The target was a carboxypeptidase regulatory-like domain-containing protein from Streptomyces: MFLGPAPQDRLGRRRPRPAVEAPEPAPPAPAEPPKEEGVFGATVVHGFVRTEEGEPVADAVLTLLSPGGEQLDRVATLADGSYILSARPGGSYLLAAVSREYEPWTRHIAVGGEPLIHDLTLSPSEAASPSRPA

The starting binder was a 122-residue nanobody, numbered here sequentially along its chain: EVQLQASGGGFVQPGGSLRLSCAASGSTSGIIAMGWFRQAPGKEREFVSAIEAGSSGTSYYADSVKGRFTISRDNSKNTVYLQMNSLRAEDTATYYCAPLLYDPDLGPYFYWGQGTQVTVSS

Predicted starting complex, target first:
């Protein structure tokens, strides 16, 4: 039972989620595939991109790369700094984040069978000084 | 395009040490990280370690090598090093250095250098 308010809605003064049972379990169209933990296609990496002061960074581009060099997914952060990337369970990846005014950010991540929450902080690049035109 | 020179492989006994080097030259301004990867025969390529090219170079490691391997770089030479200590038989592989470059249109991509062989055997 998920009693914690849905994703930071904190019972956002709109109706609480009335169907709080197992969240949108996919329709039960059982062509007999294995459960999602045996997912053969995807899990997710998600989180927020923020500045050192805690401000969200919108429009940062996050890319997930395989060790073989393939870009597996690529998204831009929303206005609240949030992102969601698809990943295969059990994989090892590099996550890269790039934004104009910020230093590039990279990290190795290992993704198990469950969604991975990965927040990150971007630091201003030296070239982003506002009083020095490039 | 970037040009890479990886070196330092060889034969060592278990518990021994090696230091790999990877020098990058040519078009290096787009590099956002330098990585080491390895591939043993019959296995997929796997991440070993990387160091960011940004302001002070955060380094990070695969769990299998943490505490035994150390990545470092010399910015004046565009060279990264992988100090490998306490080597084990399972570290036997061809080791590749690979810059991660960023292109605003294509996004990030690896540029693979030639590998250097590391063999850990009694």
């Amino acid at each position: 039972m998920f009693l914690g308010p849905a994703p930071q809605d904190r019972l956002g003064r709109r109706r609480p989620r009335p169907a709080v049972e197992a969240p949108e379990p996919a329709p039960p169209a059982p062509a007999e595939p294995p459960k999602e933990e045996g997912v053969f296609g995807a899990t997710v990496v998600h989180g927020f991109v923020r500045t050192e002061e805690g401000e969200p960074v919108a429009d940062a581009v996050l890319t997930l790369l395989s060790p073989g060099g393939e870009q597996l997914d690529r998204v831009a952060t929303l206005a609240d700094g949030s992102y969601i990337l698809s990943a295969r369970p059990g994989g090892s990846y590099l996550l890269a984040a790039v934004s104009r005014e910020y230093e590039p950010w990279t990290r190795h991540i290992a993704v198990g069978g469950e969604p991975l929450i990965h927040d990150l902080t971007l630091s201003p690049s030296e070239a982003a000084s506002p009083s020095r035109p490039a | 395009e970037v040009q890479l020179q990886a070196s330092g492989g060889g034969f060592v006994q278990p518990g021994g040490s090696l230091r790999l080097s990877c020098a990058a030259s040519g078009s290096t301004s787009g590099i956002i990280a330098m990585g080491w990867f390895r591939q043993a025969p019959g296995k997929e390529r796997e991440f070993v370690s990387a160091i960011e090219a940004g302001s002070s170079g955060t380094s990070y490691y695969a769990d299998s090598v943490k505490g035994r391997f150390t990545i470092s770089r010399d910015n004046s030479k565009n060279t990264v090093y992988l100090q490998m200590n306490s080597l084990r038989a399972e570290d036997t592989a061809t080791y590749y250095c690979a810059p991660l470059l960023y292109d605003p249109d294509l996004g990030p991509y690896f540029y693979w250098g030639q590998g250097t062989q590391v063999t850990v055997s009694s």

The site was a surface of beta strands, where target residues V61, L65, L94 and V98 offered hydrophobic side chains alongside polar T63, T106 and R107. Loops supplied Q71 and the acidic E103 and E126. All structures here, like all gains, losses and ties, are computational estimates rather than measurements. Each design was made from the best one so far, called the template.

The first design combined A to L at position 33 with E to D at position 52, and was predicted to bind far worse than the template. Binder A33 had rested against target T106, while binder E52 hydrogen-bonded to that residue's backbone. The variant could not be placed reliably, and neither mutation could be blamed alone.

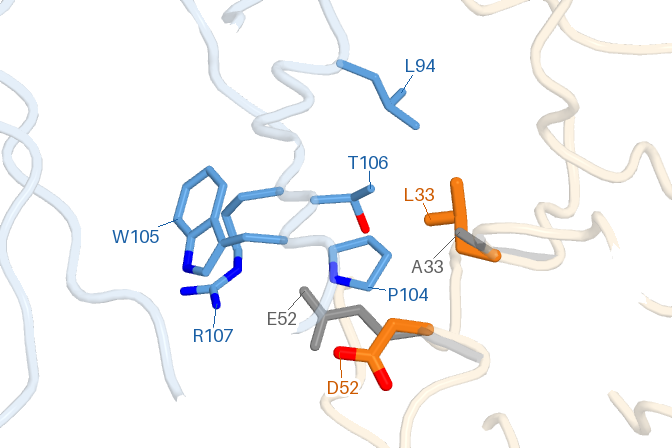
Positions 33 (A to L) and 52 (E to D) on the earlier pose near target T106, with old side chains gray, new ones orange and target residues blue. The close-ups each come from a single predicted structure, whose polar contacts are dashed; some don't hold up in repeat predictions, and the text doesn't count them.

With Y to M at position 102, in CDR3, the modelled interface became weaker. Both side chains touched target V98, so the contacts did not explain the loss, though a rigid ring may suit this spot better than a flexible chain.

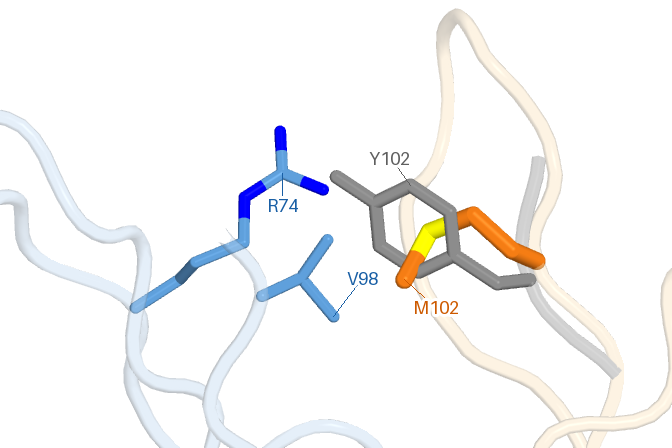
Y to M at position 102, with target R74 and V98.

When E went to R at position 52, in CDR2, predicted binding suffered badly. No trustworthy pose emerged, but arginine may be too long for the space where glutamate had met the target's T106 backbone.

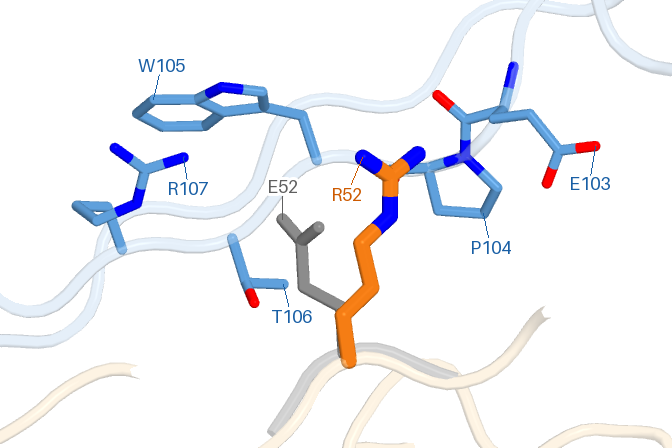
E to R at position 52, overlaid on the earlier pose near target T106 and R107.

The design with S to R at position 55 performed better than the template in the predictions. This CDR2 serine had only grazed target E103. Arginine formed a salt bridge with it, lay against target E126 and hydrogen-bonded to the backbone of target P124. A long, positive side chain plausibly suited these acidic loops. Elsewhere, binder T58 gained contact with target R107, and binder A33 lost target T106. This became the template.

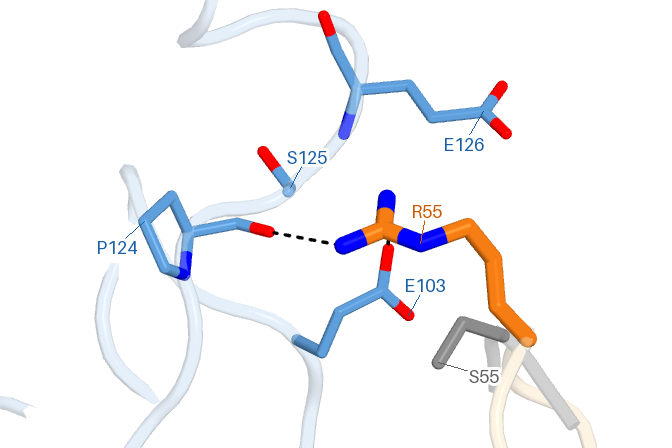
S to R at position 55, overlaid on the new pose with target E103, P124 and E126.

With P to W at position 108, in CDR3, computed binding was far worse. Proline had sat against target T63, its backbone hydrogen-bonded to target Q71. The variant had no dependable pose, perhaps because tryptophan was too bulky to fit.

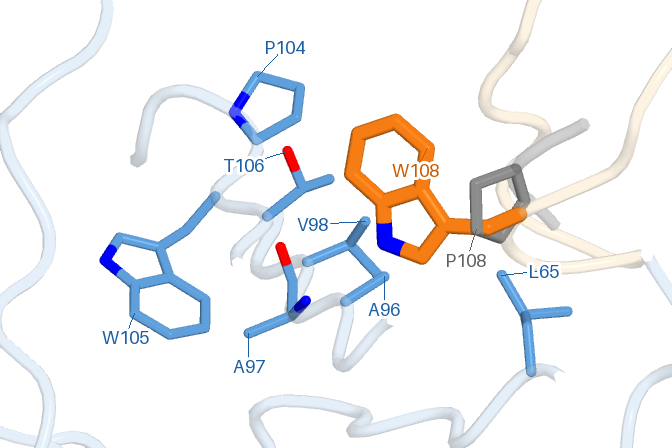
P to W at position 108, with target L65, A96 and V98.

After Y to F at position 102 and P to A at position 108, the expected affinity was higher. Binder F102 kept target V98 and added V61, a sensible setting for a nonpolar ring. Binder A108 retained proline's contacts and gained a backbone hydrogen bond to target T63, possibly using the amide hydrogen that proline lacks. Binder Y60 and W112 also picked up target L94 and G69, respectively. Both mutations entered the template, their separate contributions unknown.

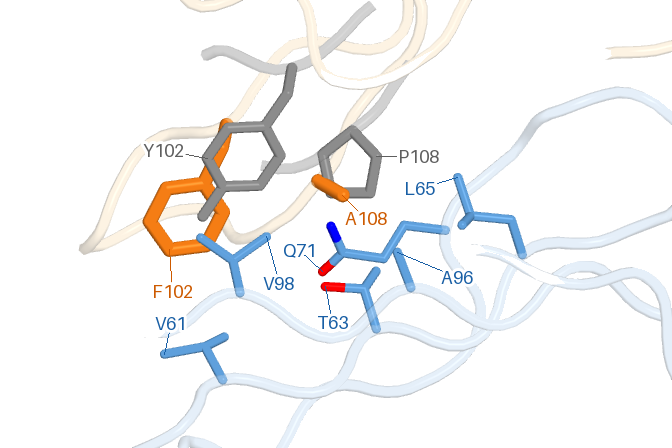
Positions 102 (Y to F) and 108 (P to A), with target V61, T63 and V98.

Relative to this template, P to Q at position 104 was predicted to bind about the same. This CDR3 proline had made no lasting contact, and glutamine merely brushed target V61. Proline stayed.

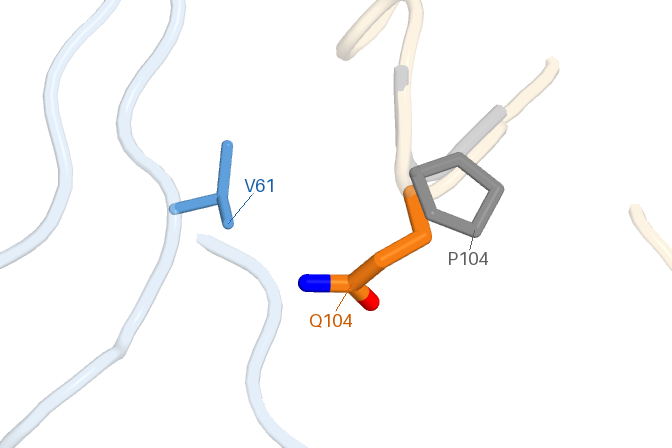
P to Q at position 104, overlaid on the new pose beside target V61.

With I to L at position 32, L to I at position 100 and F to N at position 102, the modelled interface became much weaker. Binder I32 had contacted target P104, and binder L100 had skimmed target L65, A96 and T106. Putting polar asparagine beside target V61 and V98 was a plausible cost, but combined mutations and an uncertain pose left the cause open.

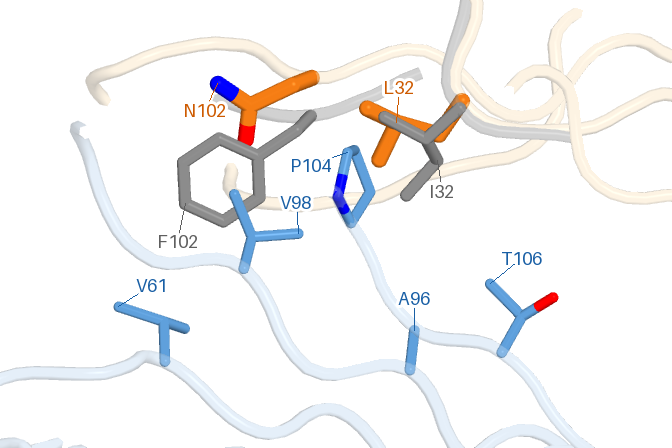
Positions 32 (I to L) and 102 (F to N) on the earlier pose, near target V61, V98 and P104.

When G went to S at position 107 and Y to G at position 109, predicted binding fell sharply. Both original CDR3 residues had touched the target only lightly, G107 around target T63 and Q71, and Y109 at target L65. With no reliable pose, a disturbed loop shape was only a guess.

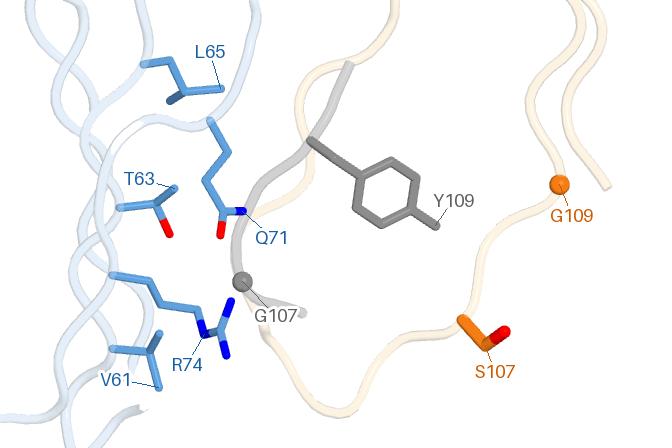
Positions 107 (G to S) and 109 (Y to G) on the earlier pose, near target T63, L65 and Q71.

The design with T to D at position 58 and P to W at position 104 was computed to perform on par with the template. Binder D58 lost target R107, while binder W104 settled against target V61, S99 and R100 in a shifted pose. Gain and loss may have cancelled, and neither mutation was kept.

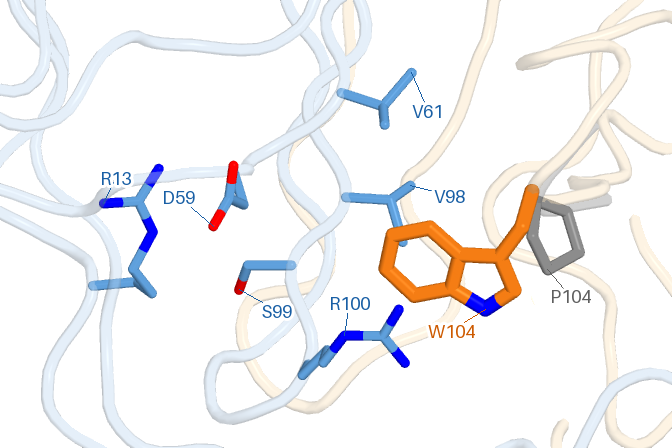
P to W at position 104, with target V61, S99 and R100.

With Y to G at position 109 alone, modelled binding was far worse. Either residue only grazed target L65, so direct contact explained little. However, the binder moved: its F47 and Y60 lost target L94, and its Y60 hydrogen bond switched to the backbone of target T106. The tyrosine at 109 may have supported CDR3's shape in a way flexible glycine could not.

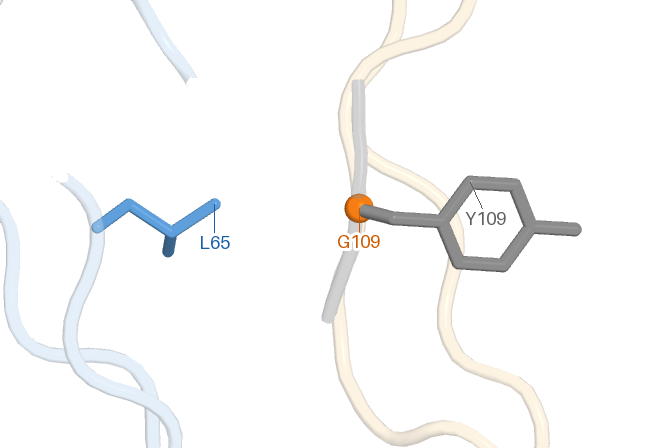
Y to G at position 109, overlaid on the new pose beside target L65.

After R to F at position 55 and T to E at position 58, the predicted affinity was lower. Phenylalanine lay against target E103 and E126 but could not supply arginine's salt bridge or hydrogen bond. Binder E58, like aspartate before it, made no steady contact with target R107 despite their opposite charges. Either mutation could have contributed.

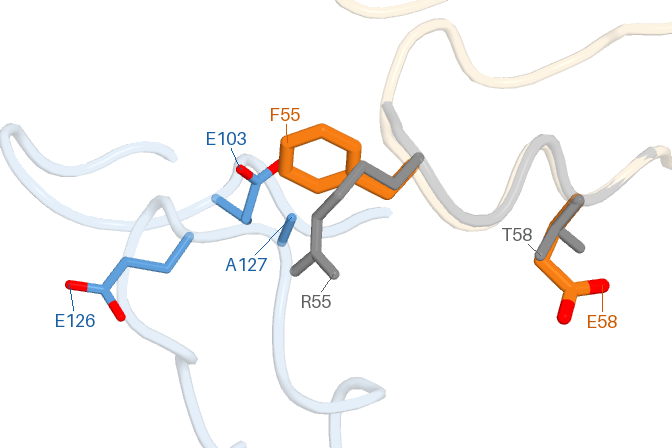
Positions 55 (R to F) and 58 (T to E) on the new pose, with target E103 and E126.

A design with I to M at position 32, D to Y at position 105 and Y to V at position 109 was expected to bind far worse than the template. Binder M32 kept target P104 and added V98, and binder Y105 preserved a backbone hydrogen bond to target R74. Binder V109 brushed target Q71 instead of L65. Binder Y60 rearranged much as it had with glycine at 109, making the missing tyrosine a suspect.

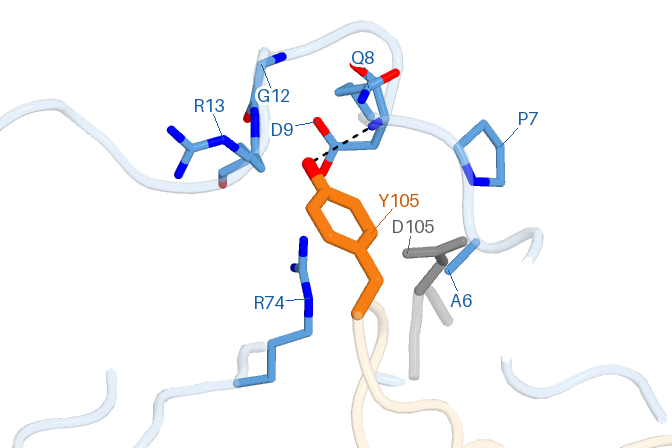
D to Y at position 105, with target R13 and R74.

With G to N at position 30, E to N at position 52 and T to I at position 58, the computed interface became stronger. Binder N52 kept the bond to target T106's backbone, and also nestled against that threonine and hydrogen-bonded to its side chain. An amide can both donate and accept such bonds, which may suit a hydroxyl partner. Binder I58 maintained contact with target R107, while position 30 still had no steady partner. As the pose shifted, binder I32 gained target T106 and binder Y60 lost target L94. The mutations entered the template together, with none isolated as the cause.

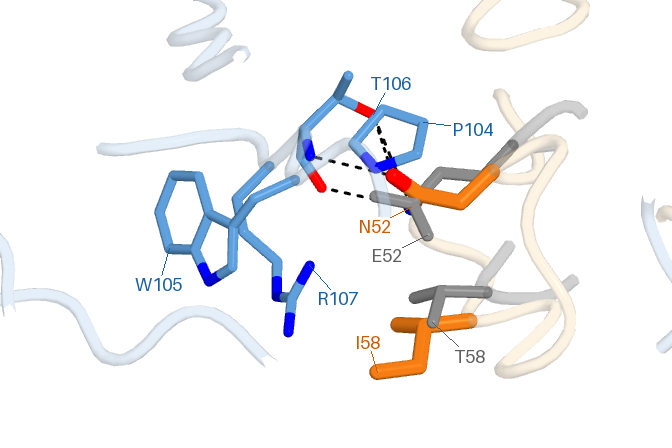
Positions 52 (E to N) and 58 (T to I), with target T106 and R107.

When A went to Q at position 108, predicted binding suffered. Glutamine kept alanine's contacts and added more, including hydrogen bonds to the backbones of target V61 and A96, so those contacts did not explain the decline. The pose shifted, and fitting a larger polar group here may have cost more than it returned.

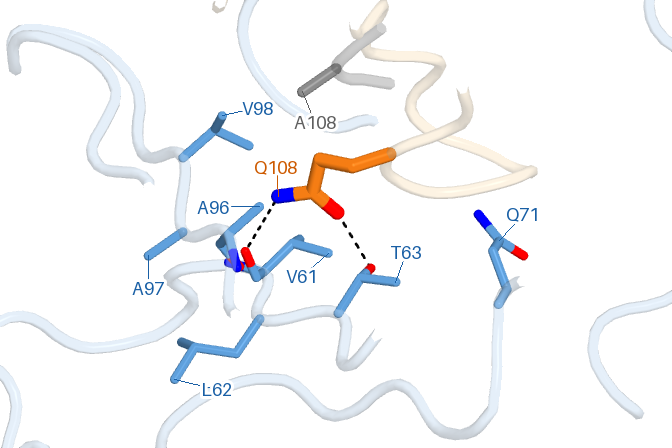
A to Q at position 108, with target V61, T63 and A96.

The best design carried N30, N52, R55, I58, F102 and A108, and was predicted to bind far better than the start, with a confidently modelled interface: EVQLQASGGGFVQPGGSLRLSCAASGSTSNIIAMGWFRQAPGKEREFVSAINAGRSGISYYADSVKGRFTISRDNSKNTVYLQMNSLRAEDTATYYCAPLLFDPDLGAYFYWGQGTQVTVSS

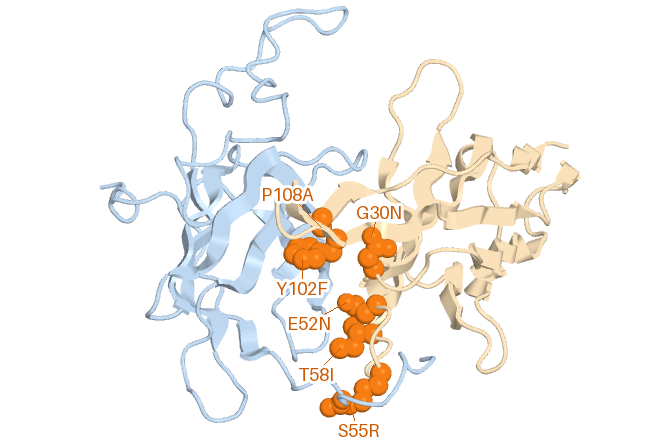
The final complex, with the target pale blue, the binder pale orange and mutated side chains as orange spheres.

For this target, the predictions favored arginine at binder position 55, facing target E103, the only gain traced to a single mutation. Within combinations, they favored asparagine at 52 beside target T106, isoleucine at 58 against target R107, phenylalanine at 102 over target V61 and V98, and a small alanine at 108 beside target T63. Binder I32, F47, Y60 and F110 supplied hydrophobic and aromatic packing, while the CDR3 backbone bonded to target Q71 and R74. The predictions argued against arginine at 52, large side chains at 108, losing the ring at 102, and replacing binder Y109, however little it touched the target.